User: A tryptophan in a helix of CesT stands out at this site: broad, aromatic, and surrounded by greasy side chains and a few charged ones. What is the target, and what binder do we start from?

Expert: The target is CesT, the Tir chaperone family protein, which in disease-causing E. coli looks after secreted proteins such as Tir. The binder is a 64-residue minibinder. Everything here, structures and binding outcomes alike, comes from computation; none of it has been measured at the bench.
Target sequence, CesT: MAIAEQLYHKLQPLFKQLNVPAIELNPHGYYALTLEGGQEVFLELTENRDLVMMGMLPLPENPGEALLLELLQANLNIEQQPAIIIAADKERAQLVLWTSLPLNELHHDTLIFLFERLVLTLSVIGRWCQPAVPQGRQATTVEEKRLLQRRHVEALMSQRKNNTEERI
Starting binder, the first reference: QLKVRPRLERTENGYDVIITITNEDGNSYVITFFADADYLKSLGFDGEDDEEEALLALALYLLR

The two are predicted to dock like this:
């Protein structure tokens, strides 16, 4: 009772902004927003009272070294608070963009700003991941491409299509 | 289902970055912020006909 109502009340400004007041809590205790193009945004409250906002993208089977390096570079700067972290879930073949903050630090503007940051990055990065390699940025990372080498290329993934019915 | 549509509009000194989020009922809200040309150039992007590359550079910056 308390967790589900707390999560809803704290997320209410976002739901009003999006005009989705009838959104339903998943029986496992989270909300899921589906974006065009297959991106999903999950919103849940941890036992420690942290809001977690998470988006997932398919990880290409053979991601280009330039793409991976750009994503790792994006993790360098955490000056925009709260930070959005880019991770890979090898078992499920997904890129995961996530952020969290304590519920007692969640303000209306912070919630909206985080959501806007996450959905913009999911939308743009999702389109970029589909072909294979970022085209226009590749020239500046070619000299550094050798640092990544090809040592982890084949072991990255061998996956099958993920099935999200369990969580969404 | 939410539709998220980022785009750029050219201005005198750069671009307006416009993000339209539309819900299932067709209602939209719009986020607008400005990115000047020198700012985008500092992110490594200076081609005016490469909207997708500019959006990618901006998205990678917003993650930081």
């Amino acid at each position: 009772m308390a967790i589900a109502e707390q999560l809803y009340h704290k997320l209410q400004p976002l739901f009003k902004q999006l005009n989705v007041p009838a959104i339903e809590l998943n029986p496992h205790g989270y909300y899921a927003l589906t974006l065009e193009g297959g991106q999903e945004v999950f919103l849940e409250l941890t036992e420690n009272r942290d809001l977690v906002m998470m988006g997932m993208l398919p990880l290409p089977e053979n991601p280009g070294e330039a793409l991976l390096l750009e994503l790792l570079q994006a993790n360098l700067n955490i000056e925009q608070q709260p930070a959005i972290i880019i991770a890979a879930d090898k078992e499920r073949a997904q890129l995961v963009l996530w952020t969290s903050l304590p519920l007692n630090e969640l303000h209306h503007d912070t919630l909206i700003f985080l959501f806007e940051r996450l959905v913009l990055t999911l939308s743009v990065i999702g389109r970029w991941c589909q072909p294979a390699v970022p085209q226009g940025r590749q020239a500046t990372t070619v000299e550094e491409k050798r640092l990544l080498q090809r040592r982890h290329v084949e072991a990255l993934m061998s996956q099958r299509k993920n099935n999200t019915e369990e969580r969404i | 289902q939410l539709k998220v549509r980022p785009r750029l509009e050219r201005t005198e000194n750069g671009y307006d970055v416009i993000i339209t989020i539309t819900n299932e009922d067709g209602n939209s809200y719009v986020i607008t912020f400005f990115a000047d040309a020198d700012y985008l150039k500092s992110l490594g992007f200076d081609g005016e006909d490469d909207e997708e590359e500019a959006l990618l550079a901006l998205a990678l910056y917003l993650l930081r």
The tryptophan is Trp128. In the starting model, Leu56 of the binder packs against it. Below, every mutated residue belongs to the binder, and the residues it touches belong to CesT.

User: Take p.Pro6Lys/Phe33Ile/Leu58His/Leu63Arg. Pro6, in strand 1, packs on Leu120. Phe33 in strand 3 and Leu58 in helix 2 only graze Leu120. Leu63, late in helix 2, packs on Ala74, Ile84, Ile86 and Thr121. Should this design be avoided?

Expert: Yes, binding is predicted to drop, so the reference stands. The model does not settle on a reliable pose, so no new contacts can be read. A likely reason is that Lys6 and Arg63 bring charge to places where greasy side chains had packed.

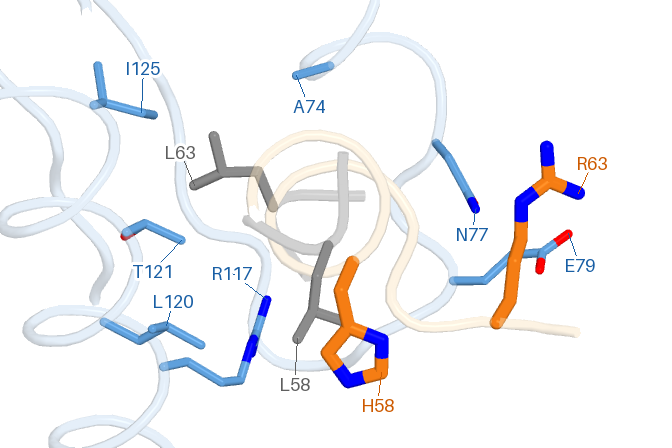
The new Leu63Arg and Leu58His side chains (orange) over the old ones (gray), laid onto the earlier design's pose near CesT's Ala74, Arg117, Leu120 and Thr121 (blue). Throughout, dashed lines are the polar contacts of just the one model drawn; the text goes by what most predictions agree on, which may be fewer bonds.

User: Next is p.Asn23Tyr/Arg64Asn. Asn23, in strand 2, uses its side chain to hydrogen-bond the backbone of Leu18 and Asn19. Arg64, at the chain's end, packs on Ala74 and pairs backbone to backbone with Glu79 and Gln80. Is this variant likely to gain or lose affinity for CesT?

Expert: Likely to lose affinity, by the prediction, and the reference is unchanged. The modelled complex is too uncertain to show what replaces the old contacts. Tyr23 may simply be too bulky where a small amide sat, though the two mutations can't be separated.

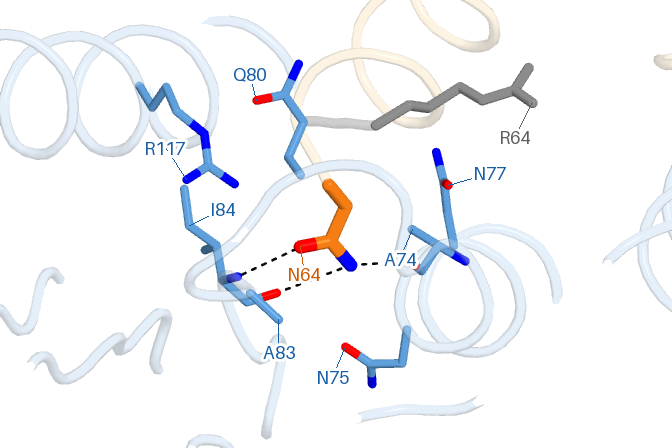
Arg64Asn beside CesT's Ala74, Asn77, Gln80 and Ile84.

User: Consider p.Gln1Thr/Leu2Glu/Glu53Ala/Tyr61Arg. Gln1 packs on Thr34, Leu35 and Glu36. Leu2, in strand 1, packs on Leu18, Leu33 and Leu35, and its backbone pairs with Thr34 and Glu36. In helix 2, Glu53 has no steady contact and Tyr61 only brushes Gln80. Does this design bind CesT less or more avidly than the reference?

Expert: Less avidly, according to the prediction, and none of the four is kept. No trustworthy arrangement emerges at the interface. Glu2 probably hurts, since it puts a negative charge among leucines.

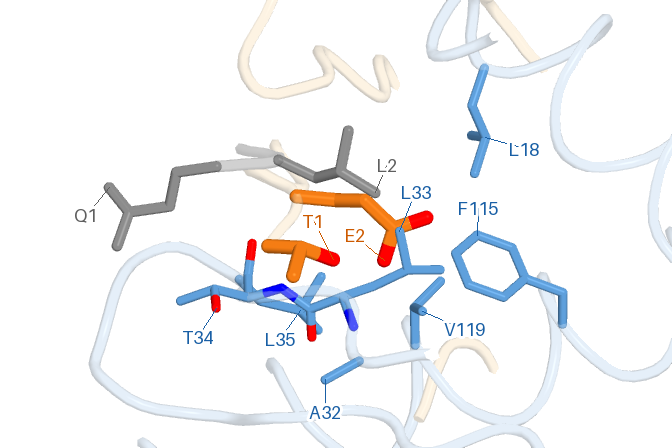
Leu2Glu and Gln1Thr, laid onto the earlier design's pose, near CesT's Leu18, Leu33, Thr34 and Leu35.

User: What about p.Leu2Lys/Pro6Glu? These are the same two strand 1 positions, Leu2 against Leu18, Leu33 and Leu35, and Pro6 against Leu120. Does the pair strengthen the binding?

Expert: No, binding is expected to get weaker, and the reference keeps Leu2 and Pro6. The new side chains can't be placed with any confidence. Both mutations swap a greasy side chain for a charged one beside greasy neighbors, which is the likely trouble.

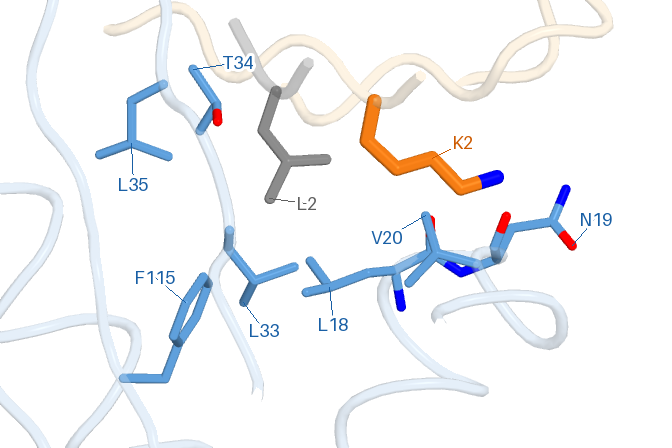
Leu2Lys, laid onto the earlier design's pose, near CesT's Leu18, Leu33, Thr34 and Leu35.

User: Then something gentler: p.Leu2Met/Lys3Arg/Pro6Ala. Leu2 and Pro6 have the contacts already described, and Lys3 packs on Glu36. Judge this variant: does binding drop?

Expert: Yes, it is predicted to drop, and the reference carries on as it was. The interface is again poorly defined in the model. Lys3Arg keeps the positive charge and Leu2Met stays greasy, so the old contacts don't clearly explain the loss. Ala6 does offer less surface to Leu120, which may contribute.

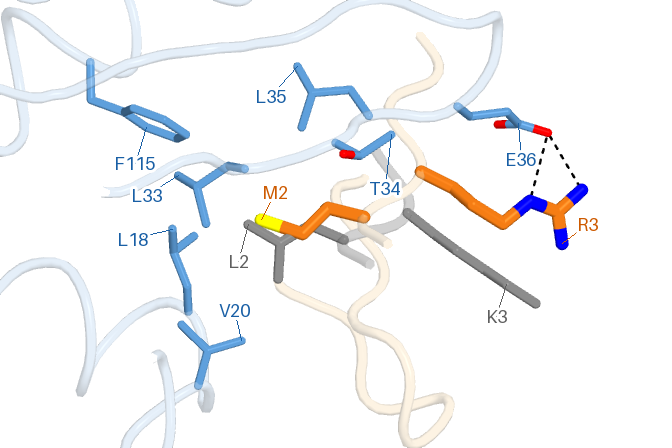
Leu2Met and Lys3Arg near CesT's Leu33, Thr34, Leu35 and Glu36.

User: Now p.Leu2Phe/Leu43Tyr/Tyr61Trp. Leu2 sits among the three leucines, Leu43 in helix 1 has no steady contact, and Tyr61 just grazes Gln80. Is this one to avoid?

Expert: Yes, the computed binding falls, and all three mutations are dropped. Where the new rings would settle remains unclear. Phe2 is still greasy but larger than leucine, so crowding is a possible cause, not an established one.

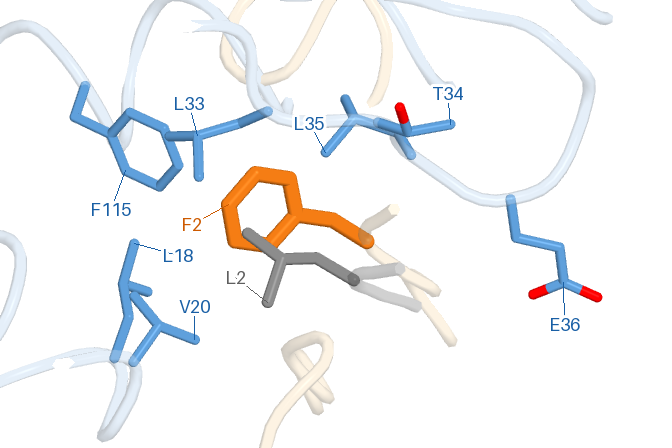
Leu2Phe, laid onto the earlier design's pose, near CesT's Leu18, Leu33, Leu35 and Phe115.

User: Consider p.Ile21Thr/Leu55Glu/Leu56Glu/Ala59Pro. Ile21, in strand 2, packs on Leu18. The other three lie in helix 2: Leu55 on Val124, Leu56 on Val124 and Trp128, and Ala59 on Thr121 and Val124. Would you expect this variant to gain or lose affinity?

Expert: It is predicted to lose affinity, leaving the reference in place. The model gives no dependable view of the new contacts. Two glutamates replace leucines that faced valine and tryptophan, and proline tends to disrupt a helix, so this group probably costs the helix its greasy grip.

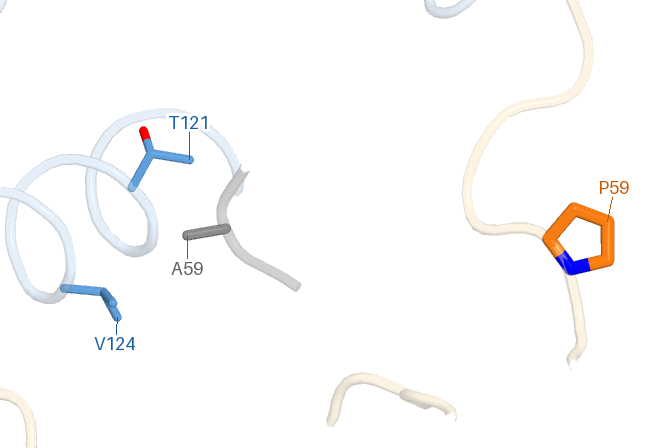
Ala59Pro, laid onto the earlier design's pose, near CesT's Thr121 and Val124.

User: Try p.Asn27Lys/Tyr29Thr, both in strand 3. Asn27 lightly touches Asn19, while Tyr29 packs on Gln17 and Leu18. Is the predicted binding less or more avid than the reference?

Expert: More avid, by a plain margin in the predictions, so Lys27 and Thr29 go into the new reference. Lys27 now packs on Asn19, and Thr29 keeps Gln17 but loses Leu18. Elsewhere, Leu60 reaches Trp128 and Arg64 reaches Glu79, while Asn23 gives up its hydrogen bond to the backbone of Leu18. With gains and losses mixed, the contacts don't say which mutation helps.

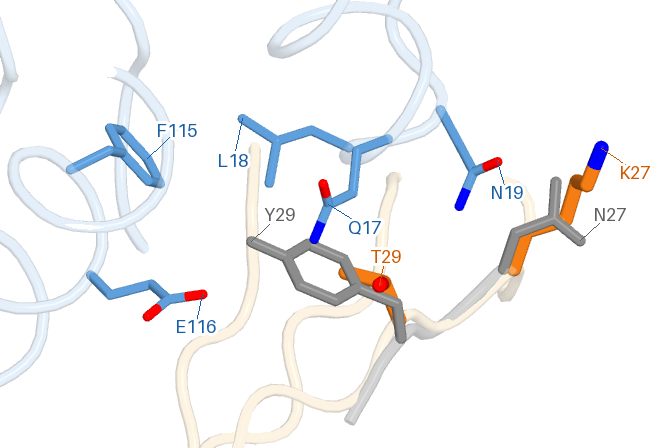
Tyr29Thr and Asn27Lys near CesT's Gln17, Leu18 and Asn19.

User: From that reference, p.Gln1Asn/Leu55Ile/Ala59Ile/Leu63Ile. Gln1 now packs on Thr34 and Glu36, Leu55 on Val124, Ala59 on Thr121 and Val124, and Leu63 on Ala74, Ile84, Ile86 and Thr121. Does this design strengthen the binding?

Expert: No, binding is predicted to become much weaker, and the reference is kept. The new contacts can't be read reliably. Most of these mutations preserve greasiness, so polarity alone is a poor explanation. Ile59 is much larger than alanine and may crowd the helix contact.

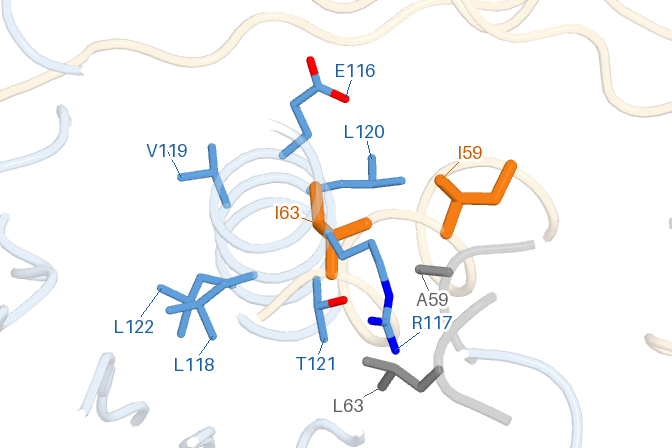
Leu63Ile and Ala59Ile, laid onto the earlier design's pose, near CesT's Arg117, Leu120 and Thr121.

User: Then p.Leu2Ile/Tyr39Phe/Leu56Phe. Leu2 packs on Leu33 and Leu35 and keeps its backbone pairing with Thr34 and Glu36. Tyr39, in helix 1, has no steady contact. Leu56 packs on Val124 and Trp128. Does binding drop here?

Expert: It does in the predictions, plainly, so the reference is unaltered. No firm pose is available for comparison. All three replacements are greasy, and the old contacts don't reveal why the combination fares worse.

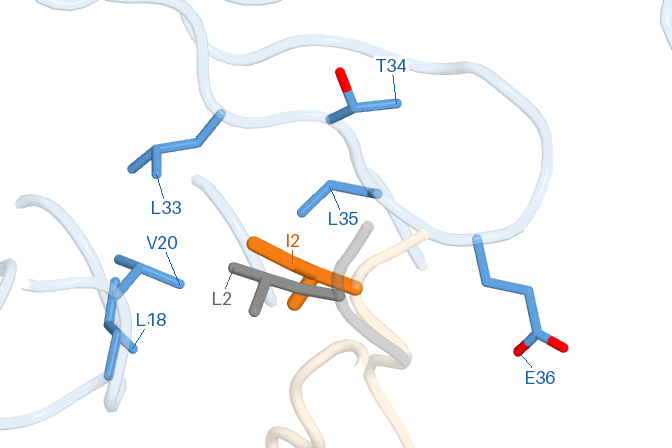
Leu2Ile, laid onto the earlier design's pose, near CesT's Leu33, Thr34, Leu35 and Glu36.

User: Next, p.Pro6Val/Ile19Thr/Ile31Phe/Leu56Ile. Pro6 and Ile19 (strand 2) both pack on Leu120, Ile31 (strand 3) packs on Glu116, and Leu56 packs on Val124 and Trp128. Should it be avoided?

Expert: No, it is predicted to boost binding by a large margin, and all four mutations are carried forward. Val6 holds Leu120 and adds Val124. Phe31 holds Glu116 and adds Leu18 and Ile112. Ile56 keeps both old contacts, while Thr19 only skims Glu116 and Leu120. Ala59 also gains Ile125, though Arg5 loses its salt bridge with Glu36. The larger, aromatic Phe31 probably helps by covering more greasy surface, but the four were not tested apart.

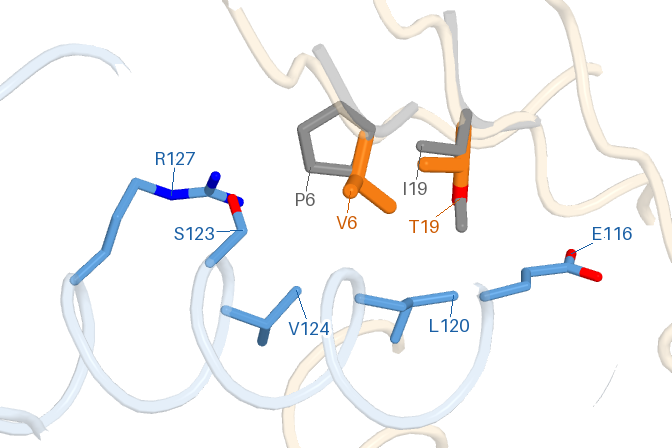
Pro6Val and Ile19Thr near CesT's Glu116, Leu120 and Val124.

User: On this reference, p.Ser28Ala/Leu55Val/Leu63Phe/Arg64Asn. Ser28 (strand 3) grazes Asn19, and Leu55 packs on Val124. Leu63 packs on Ala74, Ile84, Ile86, Leu97 and Thr121. Arg64 packs on Ala74 and Glu79, with backbone pairing to Ile78, Glu79 and Gln80. Is affinity likely to be gained or lost?

Expert: Likely lost, and heavily, in the predictions; the reference stays. Ala28 and Val55 keep their old contacts. Phe63 holds Thr121 but trades the rest for Arg117 and Leu120. Asn64 packs on Ala74 and Asn77 and hydrogen-bonds the backbone of Ala74, but its backbone pairing is gone. The larger Phe63 ring probably fits poorly where leucine sat.

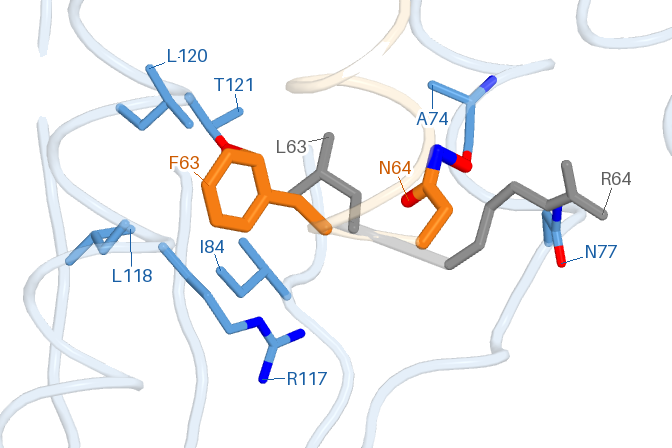
Leu63Phe and Arg64Asn, with the old binder laid onto the new pose, near CesT's Ala74, Asn77, Arg117 and Leu120.

User: Now p.Ile21Phe/Thr29Glu/Thr32Ser/Arg64Gly. Ile21 packs on Leu18 and Phe115. Thr29 packs on Gln17 and hydrogen-bonds both the backbone of Gln17 and Asn19. Thr32, in strand 3, grazes Glu116, and Arg64 has the contacts just listed. Is this design less or more avid than the reference?

Expert: Far less avid, as predicted, so none of it is adopted. Phe21 keeps both of its contacts. Glu29 still packs on Gln17 and hydrogen-bonds it, but loses Asn19. Ser32 has no steady contact. Gly64 retains backbone pairing with Ile78 and Glu79, but not with Gln80, and its packing is gone. Glycine has no side chain to pack with, which probably accounts for part of the loss.

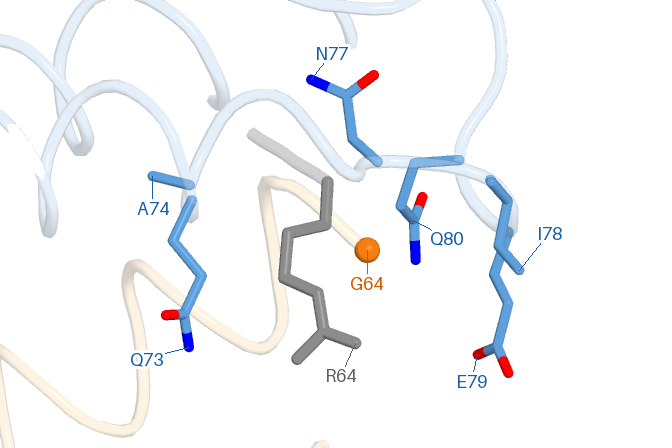
Arg64Gly near CesT's Ala74, Ile78, Glu79 and Gln80.

User: Does p.Val6Leu/Asn23Asp/Ser28Ala/Leu55Met strengthen the binding? Val6 packs on Leu120 and Val124. Asn23 packs on Asn19 and hydrogen-bonds its backbone. Ser28 grazes Asn19, and Leu55 packs on Val124.

Expert: No, the model expects much weaker binding, and the reference holds. Leu6 keeps Leu120 but loses Val124. Asp23 still packs on Asn19 and hydrogen-bonds it, Ala28 has no steady contact, and Met55 adds Arg127. Elsewhere, Glu52 loses its salt bridge with Arg127. That lost pairing of opposite charges is one plausible cost among several.

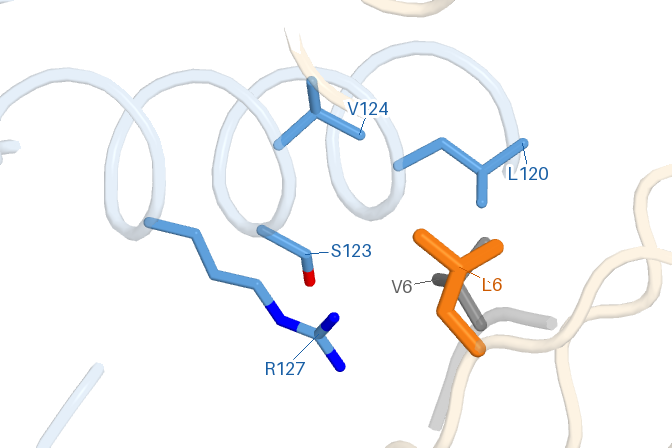
Val6Leu near CesT's Leu120, Val124 and Arg127.

User: Judge p.Lys3Glu/Val17Leu/Glu52Arg. Lys3 packs on Glu36, Val17 (strand 2) grazes Leu120, and Glu52 (helix 2) forms a salt bridge with Arg127. Does binding drop?

Expert: Yes, it is predicted to drop sharply, and the reference remains. Glu3 now sits close to Glu36, like charge beside like. Leu17 packs more fully on Leu120. Arg52 turns to Trp128, packing there and hydrogen-bonding its backbone, but the salt bridge is lost. Reversing charge at positions 3 and 52 is the likely problem.

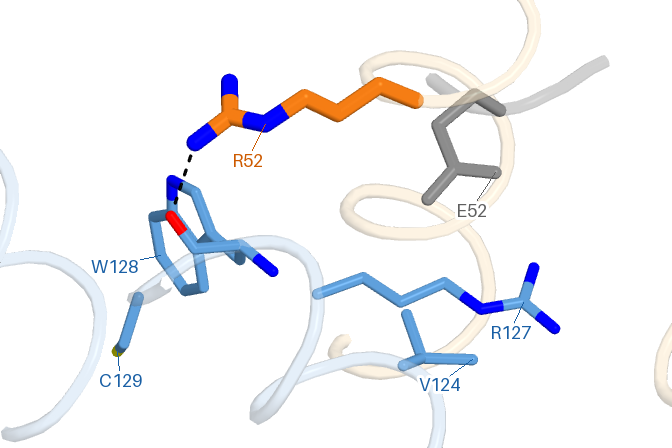
Glu52Arg near CesT's Val124, Arg127 and Trp128.

User: Should p.Thr19Trp/Phe31Met/Leu63Gln/Arg64Leu be avoided? Thr19 grazes Glu116 and Leu120, and Phe31 packs on Leu18, Ile112 and Glu116. Leu63 packs on Ala74, Ile84, Ile86, Leu97 and Thr121, while Arg64 packs on Ala74 and Glu79 beside its backbone pairing.

Expert: Yes, a large loss of binding is predicted, so the reference is retained. The new interface isn't resolved well enough to describe. Gln63 puts a polar side chain among mostly greasy neighbors, a likely cost, but the other three may matter as much.

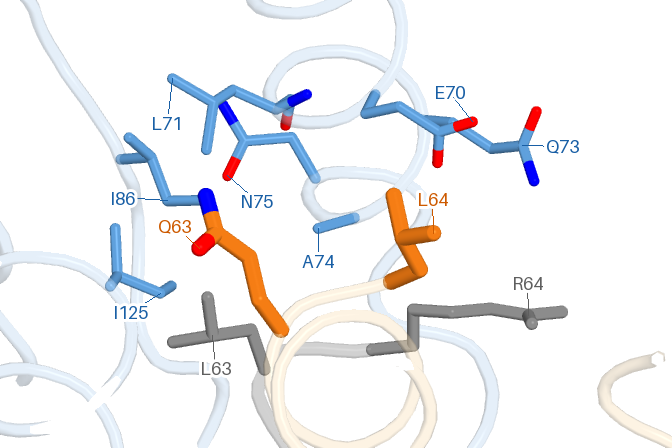
Arg64Leu and Leu63Gln, laid onto the earlier design's pose, near CesT's Glu70, Ala74, Ile86 and Ile125.

User: Assess p.Phe33Met/Asp38Ser/Glu53Thr. Phe33 packs on Leu120, while Asp38 (helix 1) and Glu53 (helix 2) have no steady contact. Is affinity likely to rise or fall?

Expert: Likely neither; predicted affinity roughly holds, and the reference is not replaced. Met33 exchanges Leu120 for Phe113 and Glu116, Ser38 and Thr53 still touch nothing steadily, and Tyr61 loses its hydrogen bond and packing with Gln80. The gains and losses may offset each other.

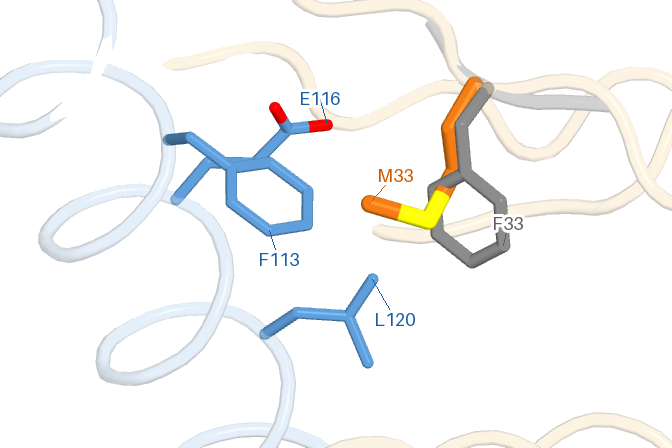
Phe33Met near CesT's Phe113, Glu116 and Leu120.

User: Then p.Gln1Met/Val17Ala/Phe33Met. Gln1 packs on Thr34, Leu35 and Glu36, Val17 grazes Leu120, and Phe33 packs on Leu120. Less or more avid than the reference?

Expert: More avid, plainly so in the predictions, and all three mutations enter the reference. Met1 keeps the same three neighbors, Ala17 still only grazes Leu120, and Met33 again packs on Phe113 and Glu116. Leu62 gains Thr121, while Ala59 loses Ile125. Greasy Met1 may suit Leu35 better than polar glutamine, but no single mutation can be credited.

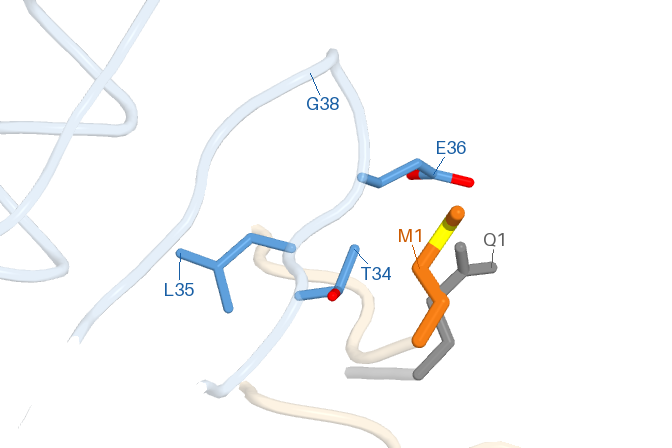
Gln1Met near CesT's Thr34, Leu35 and Glu36.

User: And p.Lys41Glu/Phe45Trp? Lys41 in helix 1 and Phe45 in the following loop have no steady contact with CesT. Does the pair strengthen the binding?

Expert: No, binding is predicted to stay about the same, and the reference is left as it is. Glu41 and Trp45 don't reach the target steadily either, which fits the flat result.

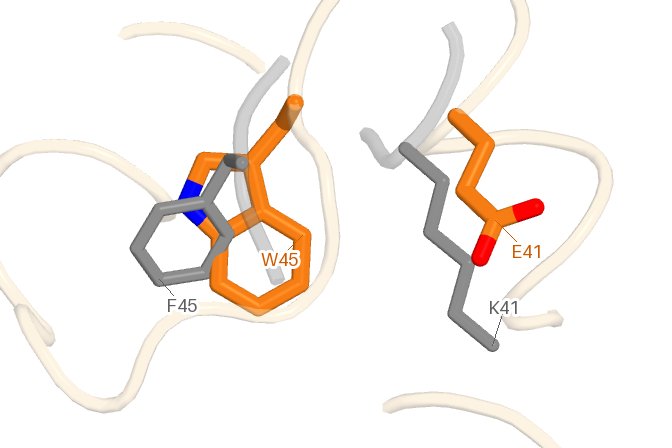
Lys41Glu and Phe45Trp, with no target residue close enough to be drawn.

User: Which design is the overall best, and what does it teach about CesT?

Expert: The best is the reference formed by p.Gln1Met/Val17Ala/Phe33Met on top of the earlier gains. It also carries Val6, Thr19, Lys27, Thr29, Phe31 and Ile56, and its predicted binding is far better than the start's.
Final binder: MLKVRVRLERTENGYDAITTITNEDGKSTVFTMFADADYLKSLGFDGEDDEEEALIALALYLLR

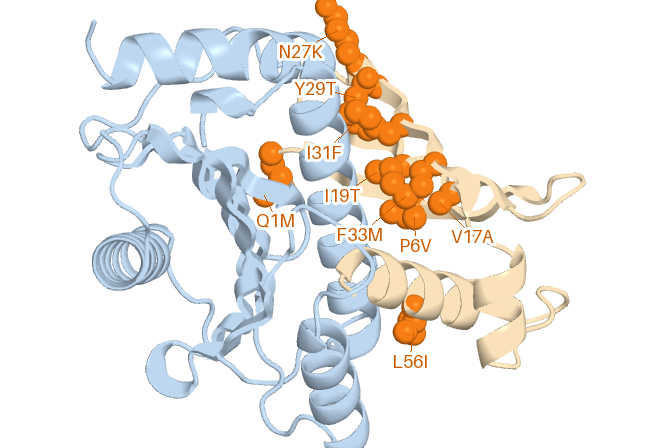
The whole final complex, with CesT in pale blue, the binder in pale orange, and the side chains that differ from the start as orange spheres.

User: So what does this target want from a binder?

Expert: The predictions favor a greasy first strand. Leu2 packs on Leu33 and Leu35, and each design that replaced it, whether with a charged or a greasy residue, fared worse, always alongside other mutations. At position 6, valine belongs to a favored group, while lysine, glutamate, alanine and leucine all appear in losing ones. Lys3 and Arg5 suit Glu36, so a positive charge is worth keeping there.

On strand 3, Phe31 covers Leu18 and Ile112, Thr29 meets Gln17, and Lys27 meets Asn19. Met33 is tolerated in one design and part of a gain in another. On strand 2, Asn23 is best left to hydrogen-bond the backbone of Asn19.

Helix 2 needs greasy residues of the right shape. Leu55 and Ile56 face Val124, with Ile56 also on Trp128; Ala59 stays small; and Leu63 fills the area around Ile84, Ile86 and Leu97. Arginine, isoleucine, phenylalanine and glutamine at 63 all came in losing designs. Glu52 should keep its negative charge for Arg127, and Arg64 its place beside Ala74 and Glu79.

What to avoid, then, is charge among the greasy contacts, reversed charge at positions 3 and 52, and extra bulk at 59. Because the mutations came in groups, these are leanings drawn from predictions, and testing them one at a time would sharpen them.